Q: The target is a NUDIX hydrolase from unclassified Candidatus Saccharibacteria.

Target sequence: MPFTKLSPEDIRRHKGTSFTGVTTVFWCYDDSCRLFLAKRSKNARDEHGRWDPGAGGLKHGQTLEDNVRRELEEEYGVEPLRLEFIGYRDVFRELDDGTPTHWLAMDFAAKIDPLKLRINESDIFDDFGWFSLDKLPSPLHSQIDPFLRLHGDKLKTIMLNV

Starting antibody Fv, numbered sequentially along each chain: VH: EVHLVESGGALVKPGGSLKLSCAASGFTFSKSDMSWVRQTPDKRLEWVATIYAKKGSTYYPDSVKGQFTISRDNAKNTLYLQMSSLKSEDTAMYYCSILALFFPAYWGQGTSVTVSS VL: DVLMTQTPLSLPVSLGDQASISCKSSQSLKEFGPLVTLEWYLQKPGQSPKLLVYKTSNRVSGVPDRFSGSGSGTDFTLKISRVEAEDLGTYYCFQGNKFLFAFGGGTKLEIK

Predicted complex (target, then binder):
Amino acid sequence: MPFTKLSPEDIRRHKGTSFTGVTTVFWCYDDSCRLFLAKRSKNARDEHGRWDPGAGGLKHGQTLEDNVRRELEEEYGVEPLRLEFIGYRDVFRELDDGTPTHWLAMDFAAKIDPLKLRINESDIFDDFGWFSLDKLPSPLHSQIDPFLRLHGDKLKTIMLNV
Amino acid sequence: EVHLVESGGALVKPGGSLKLSCAASGFTFSKSDMSWVRQTPDKRLEWVATIYAKKGSTYYPDSVKGQFTISRDNAKNTLYLQMSSLKSEDTAMYYCSILALFFPAYWGQGTSVTVSS
Amino acid sequence: DVLMTQTPLSLPVSLGDQASISCKSSQSLKEFGPLVTLEWYLQKPGQSPKLLVYKTSNRVSGVPDRFSGSGSGTDFTLKISRVEAEDLGTYYCFQGNKFLFAFGGGTKLEIK
């Protein structure tokens, strides 16, 4: 029997469960060393009401940088002025039914012009803001504290443009 | 660097028509939401038209609805305002702007429209 | 329609004074959706308006920290802690949603 190709829906269902998923995470910052975060609405996939950076799964055939640029355009309508790789994280979580997941998160710092953000037609956010690292909003996405412990110093160095 | 240059302002008679242009550079014009804002002689700022990039939807205040038409040409990086049936209260400096979220973030220098007998 | 009322209309100061400008909307921002914000612009003589503050309190890059915006609901304030000559001009508040935009009537900051 010939092999049957998996549909795009089948591939999405298996990412992070049947095989390790790869996602890019983009930590957007401005000229004033403020980090852009958005508050997830009920229309977001999970972690409703929590403040979050942007992220999106790596598409087949795209480099990590291409994936970040595409996701920035899709989620925030913006092109980065500067894009810099920070590092990676292993993310082990569970679906609601208890199925274990594993994602490799590739963290990027993305300098943006806050006045070019275009989120006005999105329904997945209830609020947004720019925050200094010493005054982050509450509550945060569950993965932000692990990120800050591992990569926070490097993010701060990049944002200070030293 | 964002650069917006309005043109086409003139002295016109009441009942006349005029088409304003705004030449844009230094940003991705085709993806930008744009608006026209006017400043009347008494220095009040009044919104007159918005065009959103994604769906091309347009919006106007009741005061100019049916009288003004906003449009864009993405190939030429140019925003337009077609004005018809002009009245003396349409006398103003007309600015084009780029919207961030729902607010004008970048402004041109304006083009002057005078409607007078 | 949303009305944006600024007070005072004219604000004479001496250099070094504090200045405070009030902006009140006729309706709550939340009636226009969760992403509606309040902005402040400065127009110096002979220039187009320039954005100073967006989303109530965020200064545009390069705007001095003597400018501070605050407020919520229908009541918003722009404060200048020590007025300098370059701060003189007309200040406008603004709100918009997808369908409607409204400017305040302006406040002229000028030397006594």

A: All structures and binding effects here are computed estimates that experiments would have to confirm.

Q: Would heavy Phe27Tyr + Tyr106Asn be predicted to bind less well than the starting design?

A: Yes, far less well. In CDR-H3, Tyr106 hydrogen-bonds to target Asp113 and lies against target Leu115, while Phe27 has no steady contact. The candidate cannot be placed reliably on the target. Losing the ring beside Leu115 may matter, but the substitutions are not tested separately.

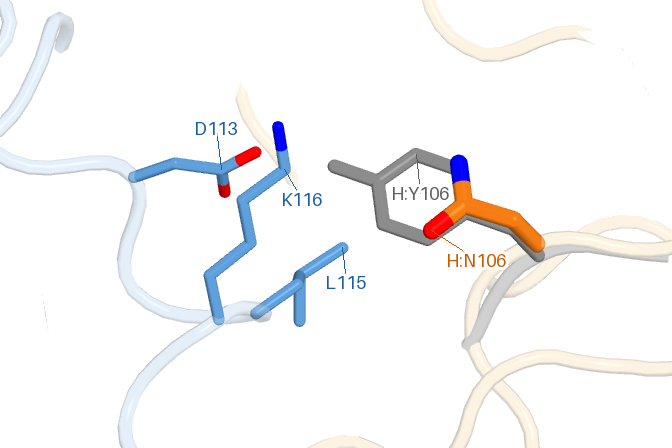
Heavy Tyr106Asn, laid onto the parent's pose near target Asp113, Leu115 and Lys116, with the old side chain gray, the new one orange and target residues blue. These views use one predicted model apiece and draw its polar contacts as dashes; the discussion ignores those that don't recur across predictions.

Q: What verdict do the predictions give heavy Asp33Arg?

A: Strongly unfavourable. Asp33, in CDR-H1, hydrogen-bonds to target Asn120 and sits near the like charge of target Glu121. Arginine might seem a better partner, yet no dependable pose emerges. The site may not accommodate a much larger side chain.

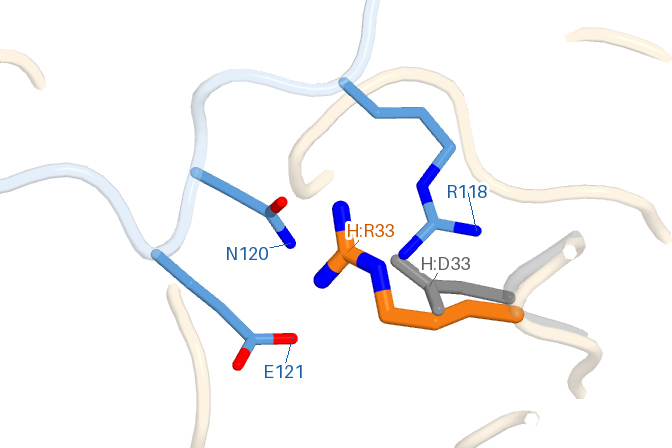
Heavy Asp33Arg, laid onto the parent's pose near target Arg118, Asn120 and Glu121.

Q: Is heavy Ser57Asp likely to strengthen binding?

A: Yes, likely, and this candidate becomes the parent. Neither residue at this CDR-H2 position touches the target consistently. Light Asn58 gains contact with target Trp130, but any link to the substitution is indirect.

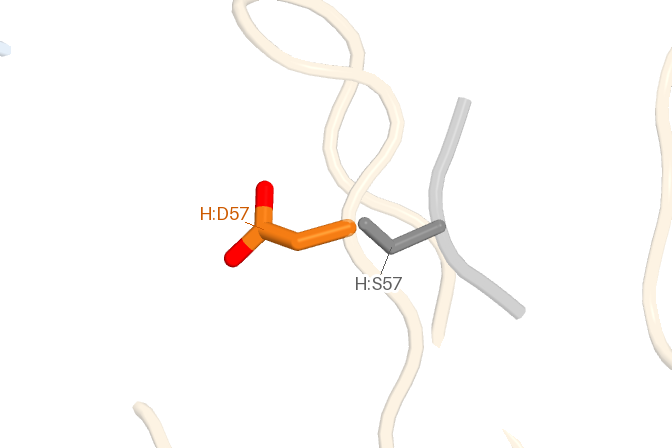
Heavy Ser57Asp, with no target residue close enough to draw.

Q: Is predicted binding worse or better with heavy Phe103Val?

A: Much worse. Phe103, in CDR-H3, rests against target Leu115, and with valine the binding pose becomes uncertain. Being hydrophobic is apparently not enough here; the ring's reach and shape probably matter.

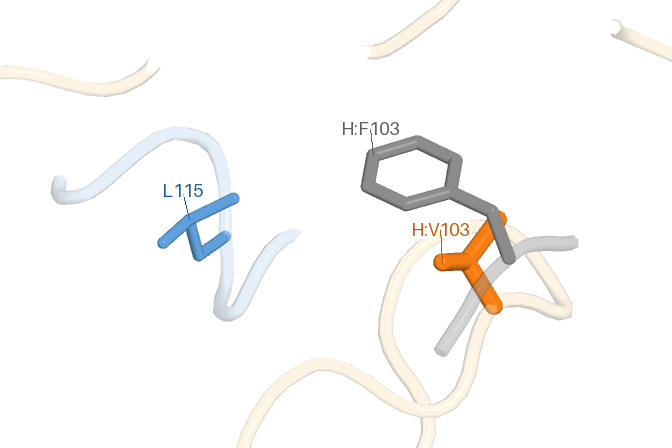
Heavy Phe103Val beside target Leu115.

Q: Would heavy Tyr52Asn + light Thr37Ser make the binder better?

A: Probably not; it looks unchanged, so the parent stays. Heavy position 52 has no stable contact either way. Light Thr37, in CDR-L1, meets target Phe128, which the smaller serine only grazes. That contact may be worth little, unless the other substitution offsets its loss.

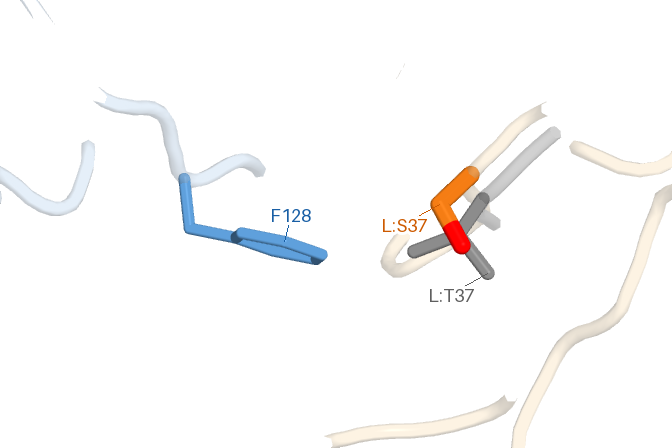
Light Thr37Ser beside target Phe128.

Q: Would heavy Leu99Glu + Phe102Tyr be expected to bind less well than the parent?

A: No, it is predicted to bind better, and both substitutions carry forward. Neither CDR-H3 position holds a steady contact in the parent. Now Glu99 brushes target Leu115 and Tyr102 brushes target Ile119 and Ser122, while heavy Leu101 loses target Leu117. More polar side chains may suit the interface's edge, but such faint contacts hardly explain the gain or show which substitution supplies it.

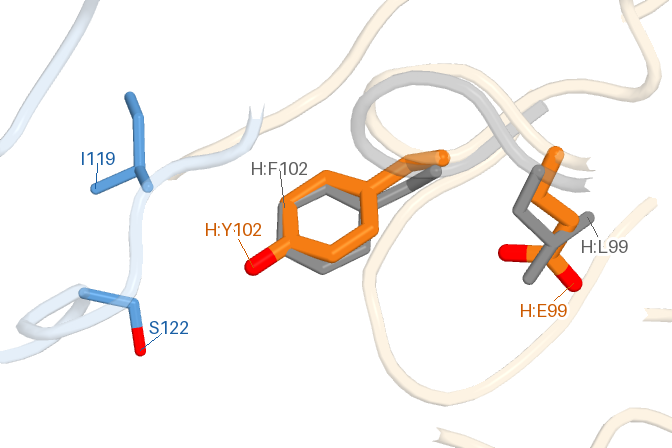
Heavy Leu99Glu + Phe102Tyr, with target Ile119 and Ser122.

Q: What is the computed verdict on light Arg59Ala?

A: Unfavourable; binding goes down. Arg59, in CDR-L2, only skims target Arg34, whereas Ala59 makes a backbone hydrogen bond to it. Heavy Leu101 also regains target Leu117, and heavy Tyr106 hydrogen-bonds to target Asp113. These added contacts leave the decline unexplained.

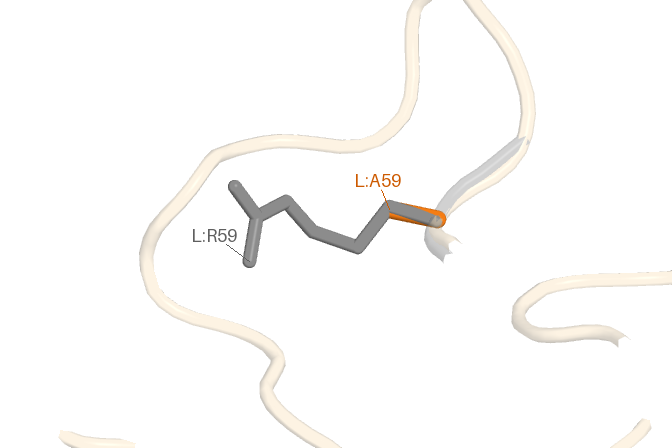
Light Arg59Ala, with no target residue close enough to draw.

Q: Is heavy Leu101Ile likely to strengthen binding?

A: No, it is probably neutral, and leucine stays. Leu101 nestles against target Arg118, Ile119 and Phe128. Isoleucine keeps these and adds target Phe36 and Leu117. Elsewhere, heavy Lys54 reaches target Asn120 and heavy Tyr106 bonds to target Asp113. Either aliphatic shape seems to suit this largely hydrophobic patch, and touching more residues brings no clear benefit.

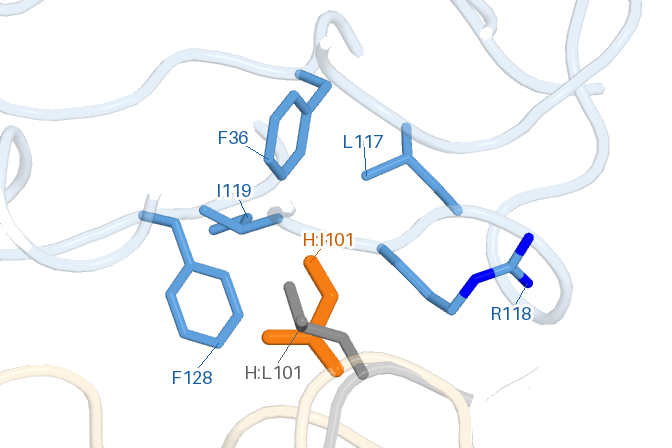
Heavy Leu101Ile among target Phe36, Leu117, Arg118, Ile119 and Phe128.

Q: Is modelled binding worse or better with heavy Asp33Trp + light Val36Ile?

A: Far worse. In this parent, heavy Asp33 forms a salt bridge with target Arg118; tryptophan leans on that arginine but cannot pair with its charge. Light position 36 grazes target Phe128 either way. Light Ser61 loses its hydrogen bond to target Asp31, and heavy-chain gains at target Leu117 and Asp113 do not compensate. Together with Asp33Arg, this suggests a small acidic residue suits heavy 33, though Val36Ile could contribute.

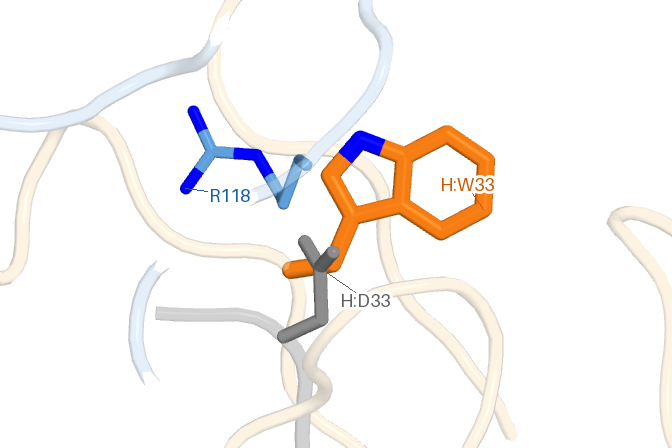
Heavy Asp33Trp beside target Arg118.

Q: Would light Leu38Tyr + Tyr54Met make the binder better?

A: Probably, yes, and this becomes the parent. Position 38 has no regular target contact before or after. Framework Tyr54 lies against target Pro114, Leu115 and Trp130; methionine keeps Pro114 and Trp130 but gives up Leu115. Its flexible, nonpolar chain may fit those rings more comfortably, or Tyr38 may help indirectly.

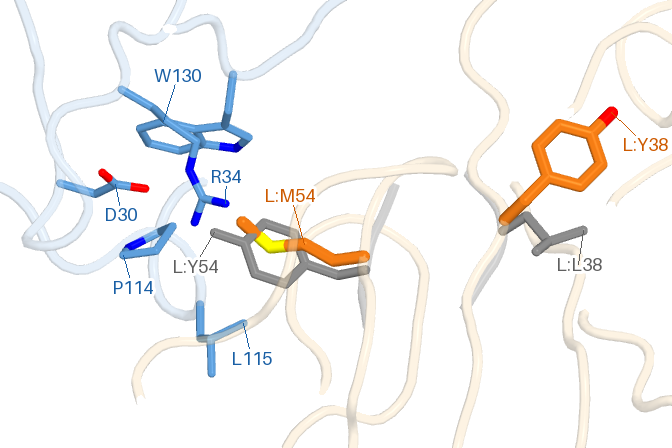
Light Leu38Tyr + Tyr54Met, with target Asp30, Arg34, Pro114, Leu115 and Trp130.

Q: Would heavy Tyr102Asp + light Leu35Val be predicted to bind less well than the parent?

A: Yes, by a wide margin. Light Leu35, in CDR-L1, spans target Ile119, Ser122 and the stretch from Phe125 to Phe128. The shorter valine retains only Phe128, and neighbouring light Pro34 loses target Asp126. Heavy 102 gives up just a faint touch on target Ser122, and heavy Leu101 gains target Leu117. Lost packing around light 35 is the likelier cause, although it is not isolated.

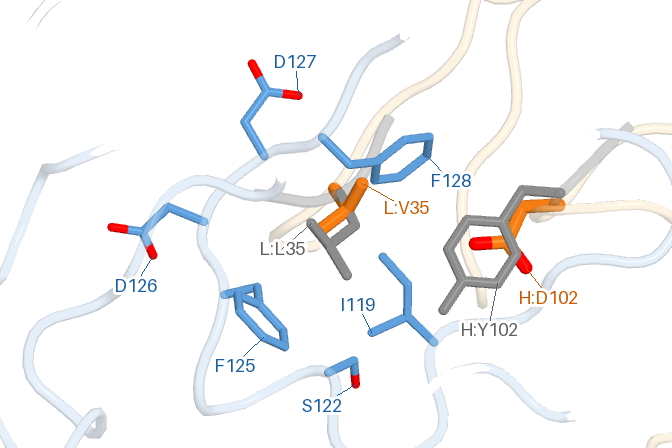
Heavy Tyr102Asp + light Leu35Val, with target Ile119, Ser122 and Phe125 through Phe128.

Q: How do the predictions judge heavy Phe103Tyr + light Pro34Val?

A: Very unfavourably. In the parent, heavy Phe103 meets target Leu115 and light Pro34 meets target Asp126; the candidate has no trustworthy pose. An added hydroxyl might be hard to bury, or removing proline might loosen CDR-L1.

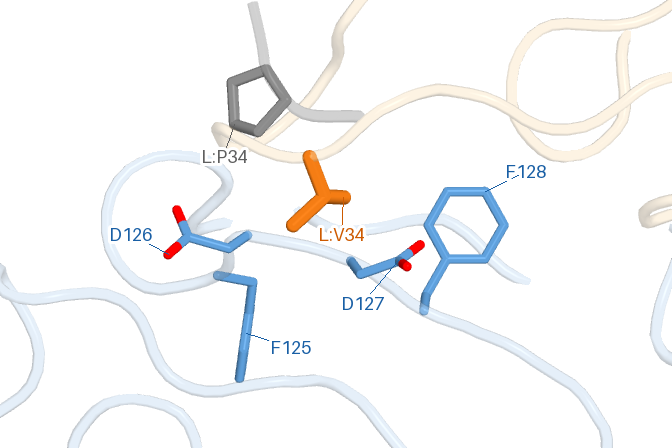
Light Pro34Val, laid onto the parent's pose near target Phe125 through Phe128.

Q: Is light Met54Lys + Asn58Asp likely to strengthen binding?

A: No, it probably weakens it greatly. Met54 covers target Pro114 and Trp130, and Asn58 lies against target Arg34. Aspartate could in principle pair with that arginine, but the modelled complex is too uncertain to show contacts. Placing lysine's charge against nonpolar rings is one plausible cost.

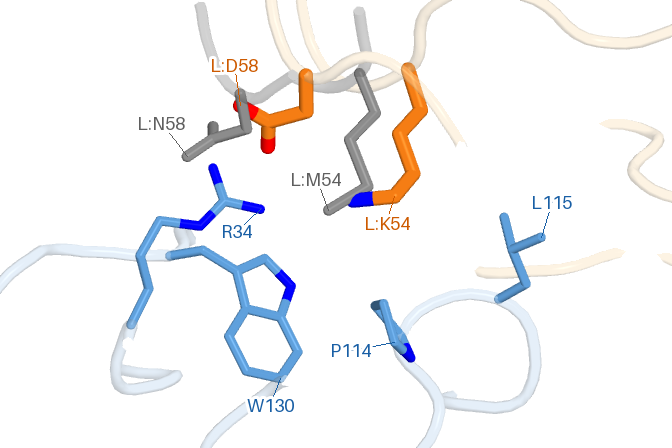
Light Met54Lys + Asn58Asp, with target Arg34, Pro114, Leu115 and Trp130.

Q: Is binding expected to be worse or better with heavy Phe103Ile + light Pro34Arg?

A: Much worse. Light Arg34 keeps proline's contact with target Asp126 and adds a salt bridge, while heavy Ala100 and Leu101 gain target Lys116 and Leu117, respectively. However, heavy Ile103 no longer holds target Leu115, and light Leu51 loses it too. As with Phe103Val, uncovering Leu115 may be costly, though the missing proline could share the blame.

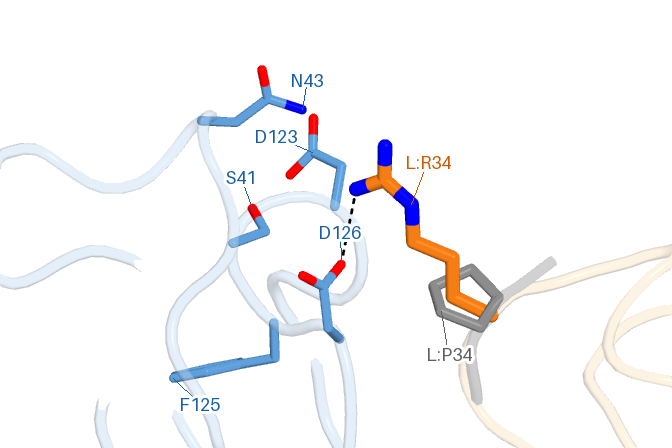
Light Pro34Arg, with target Ser41, Asn43, Asp123, Phe125 and Asp126.

Q: Would heavy Pro104Met + light Asn58Pro make the binder better?

A: Probably not; it looks far worse. Heavy 104 has no steady contact either way. Light Pro58 only skims target Arg34 and Trp130, where Asn58 sat against Arg34. Nearby, light Leu51 loses target Leu115, light Met54 loses target Trp130, and light Arg59 loses its backbone bond to target Arg34. Heavy Asp33 and Leu101 gain contacts, but moving prolines in and out may distort the loops enough to unseat the light chain.

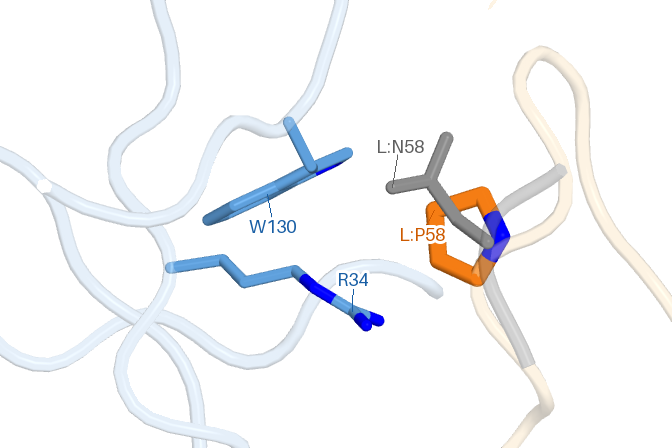
Light Asn58Pro beside target Arg34 and Trp130.

Q: Would heavy Ala100Asn + Tyr102Glu be expected to bind less well than the parent?

A: Yes, far less well. Ala100 sits against target Leu115; asparagine instead hydrogen-bonds to the backbone of target Lys116 and touches target Arg118. Glu102 loses tyrosine's faint contact with target Ser122, while heavy Leu101 and Tyr106 gain target Leu117 and Asp113, respectively. Trading nonpolar contact for polar bonds may hurt, as may an acid at 102, which also accompanies the drop with Tyr102Asp.

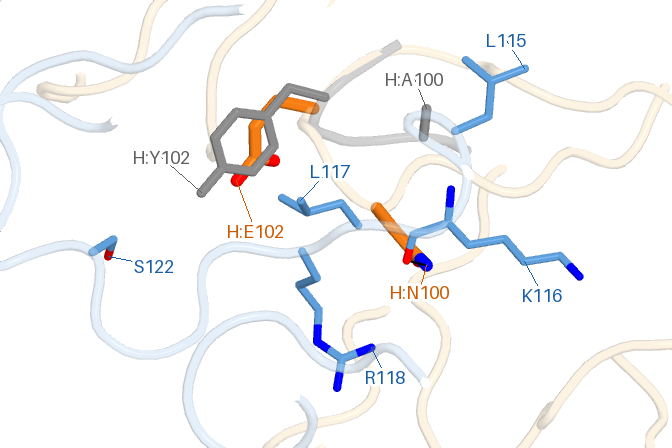
Heavy Ala100Asn + Tyr102Glu, with target Leu115 through Arg118 and Ser122.

Q: Which design comes out best overall?

A: The one carrying heavy Ser57Asp + Leu99Glu + Phe102Tyr and light Leu38Tyr + Tyr54Met. It is predicted to bind far better than the start, with a confidently modelled interface.

Final sequence: VH: EVHLVESGGALVKPGGSLKLSCAASGFTFSKSDMSWVRQTPDKRLEWVATIYAKKGDTYYPDSVKGQFTISRDNAKNTLYLQMSSLKSEDTAMYYCSIEALYFPAYWGQGTSVTVSS VL: DVLMTQTPLSLPVSLGDQASISCKSSQSLKEFGPLVTYEWYLQKPGQSPKLLVMKTSNRVSGVPDRFSGSGSGTDFTLKISRVEAEDLGTYYCFQGNKFLFAFGGGTKLEIK

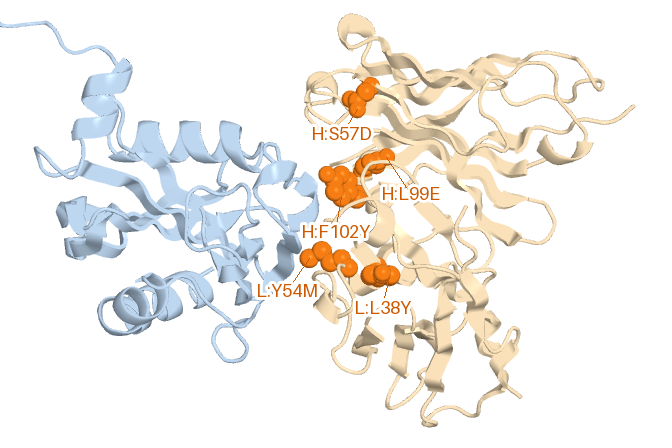
The whole final complex, with the target pale blue, the binder pale orange and side chains that differ from the start as orange spheres.

Q: What does this target want from a binder?

A: The predictions favour nonpolar cover for target Leu115, supplied by heavy Ala100, Phe103, Ala105 and Tyr106 and light Leu51. Phenylalanine at heavy 103 looks especially important. Around target Ile119 and Phe128, they favour leucine or isoleucine at heavy 101 and leucine's reach at light 35, beside light Pro34. Target Pro114 and Trp130 appear to suit an uncharged side chain such as methionine at light 54.

Polar contacts frame this core. Heavy Lys31 pairs with target Glu73, light Lys55 pairs with target Asp127, and light Ser61 hydrogen-bonds to target Asp31. Light Asn58 and Arg59 meet target Arg34. The predictions also favour aspartate at heavy 33 and 57, although the benefit at 57 is indirect.

They argue against shrinking heavy Phe103, putting bulk at heavy 33 or trimming light Arg59 to alanine. On the weaker evidence of paired substitutions, they also discourage shortening light Leu35, acids at heavy 102, lysine at light 54 and proline changes in these loops. Extra hydrogen bonds or salt bridges do not rescue predicted binding in candidates that give up core nonpolar contacts.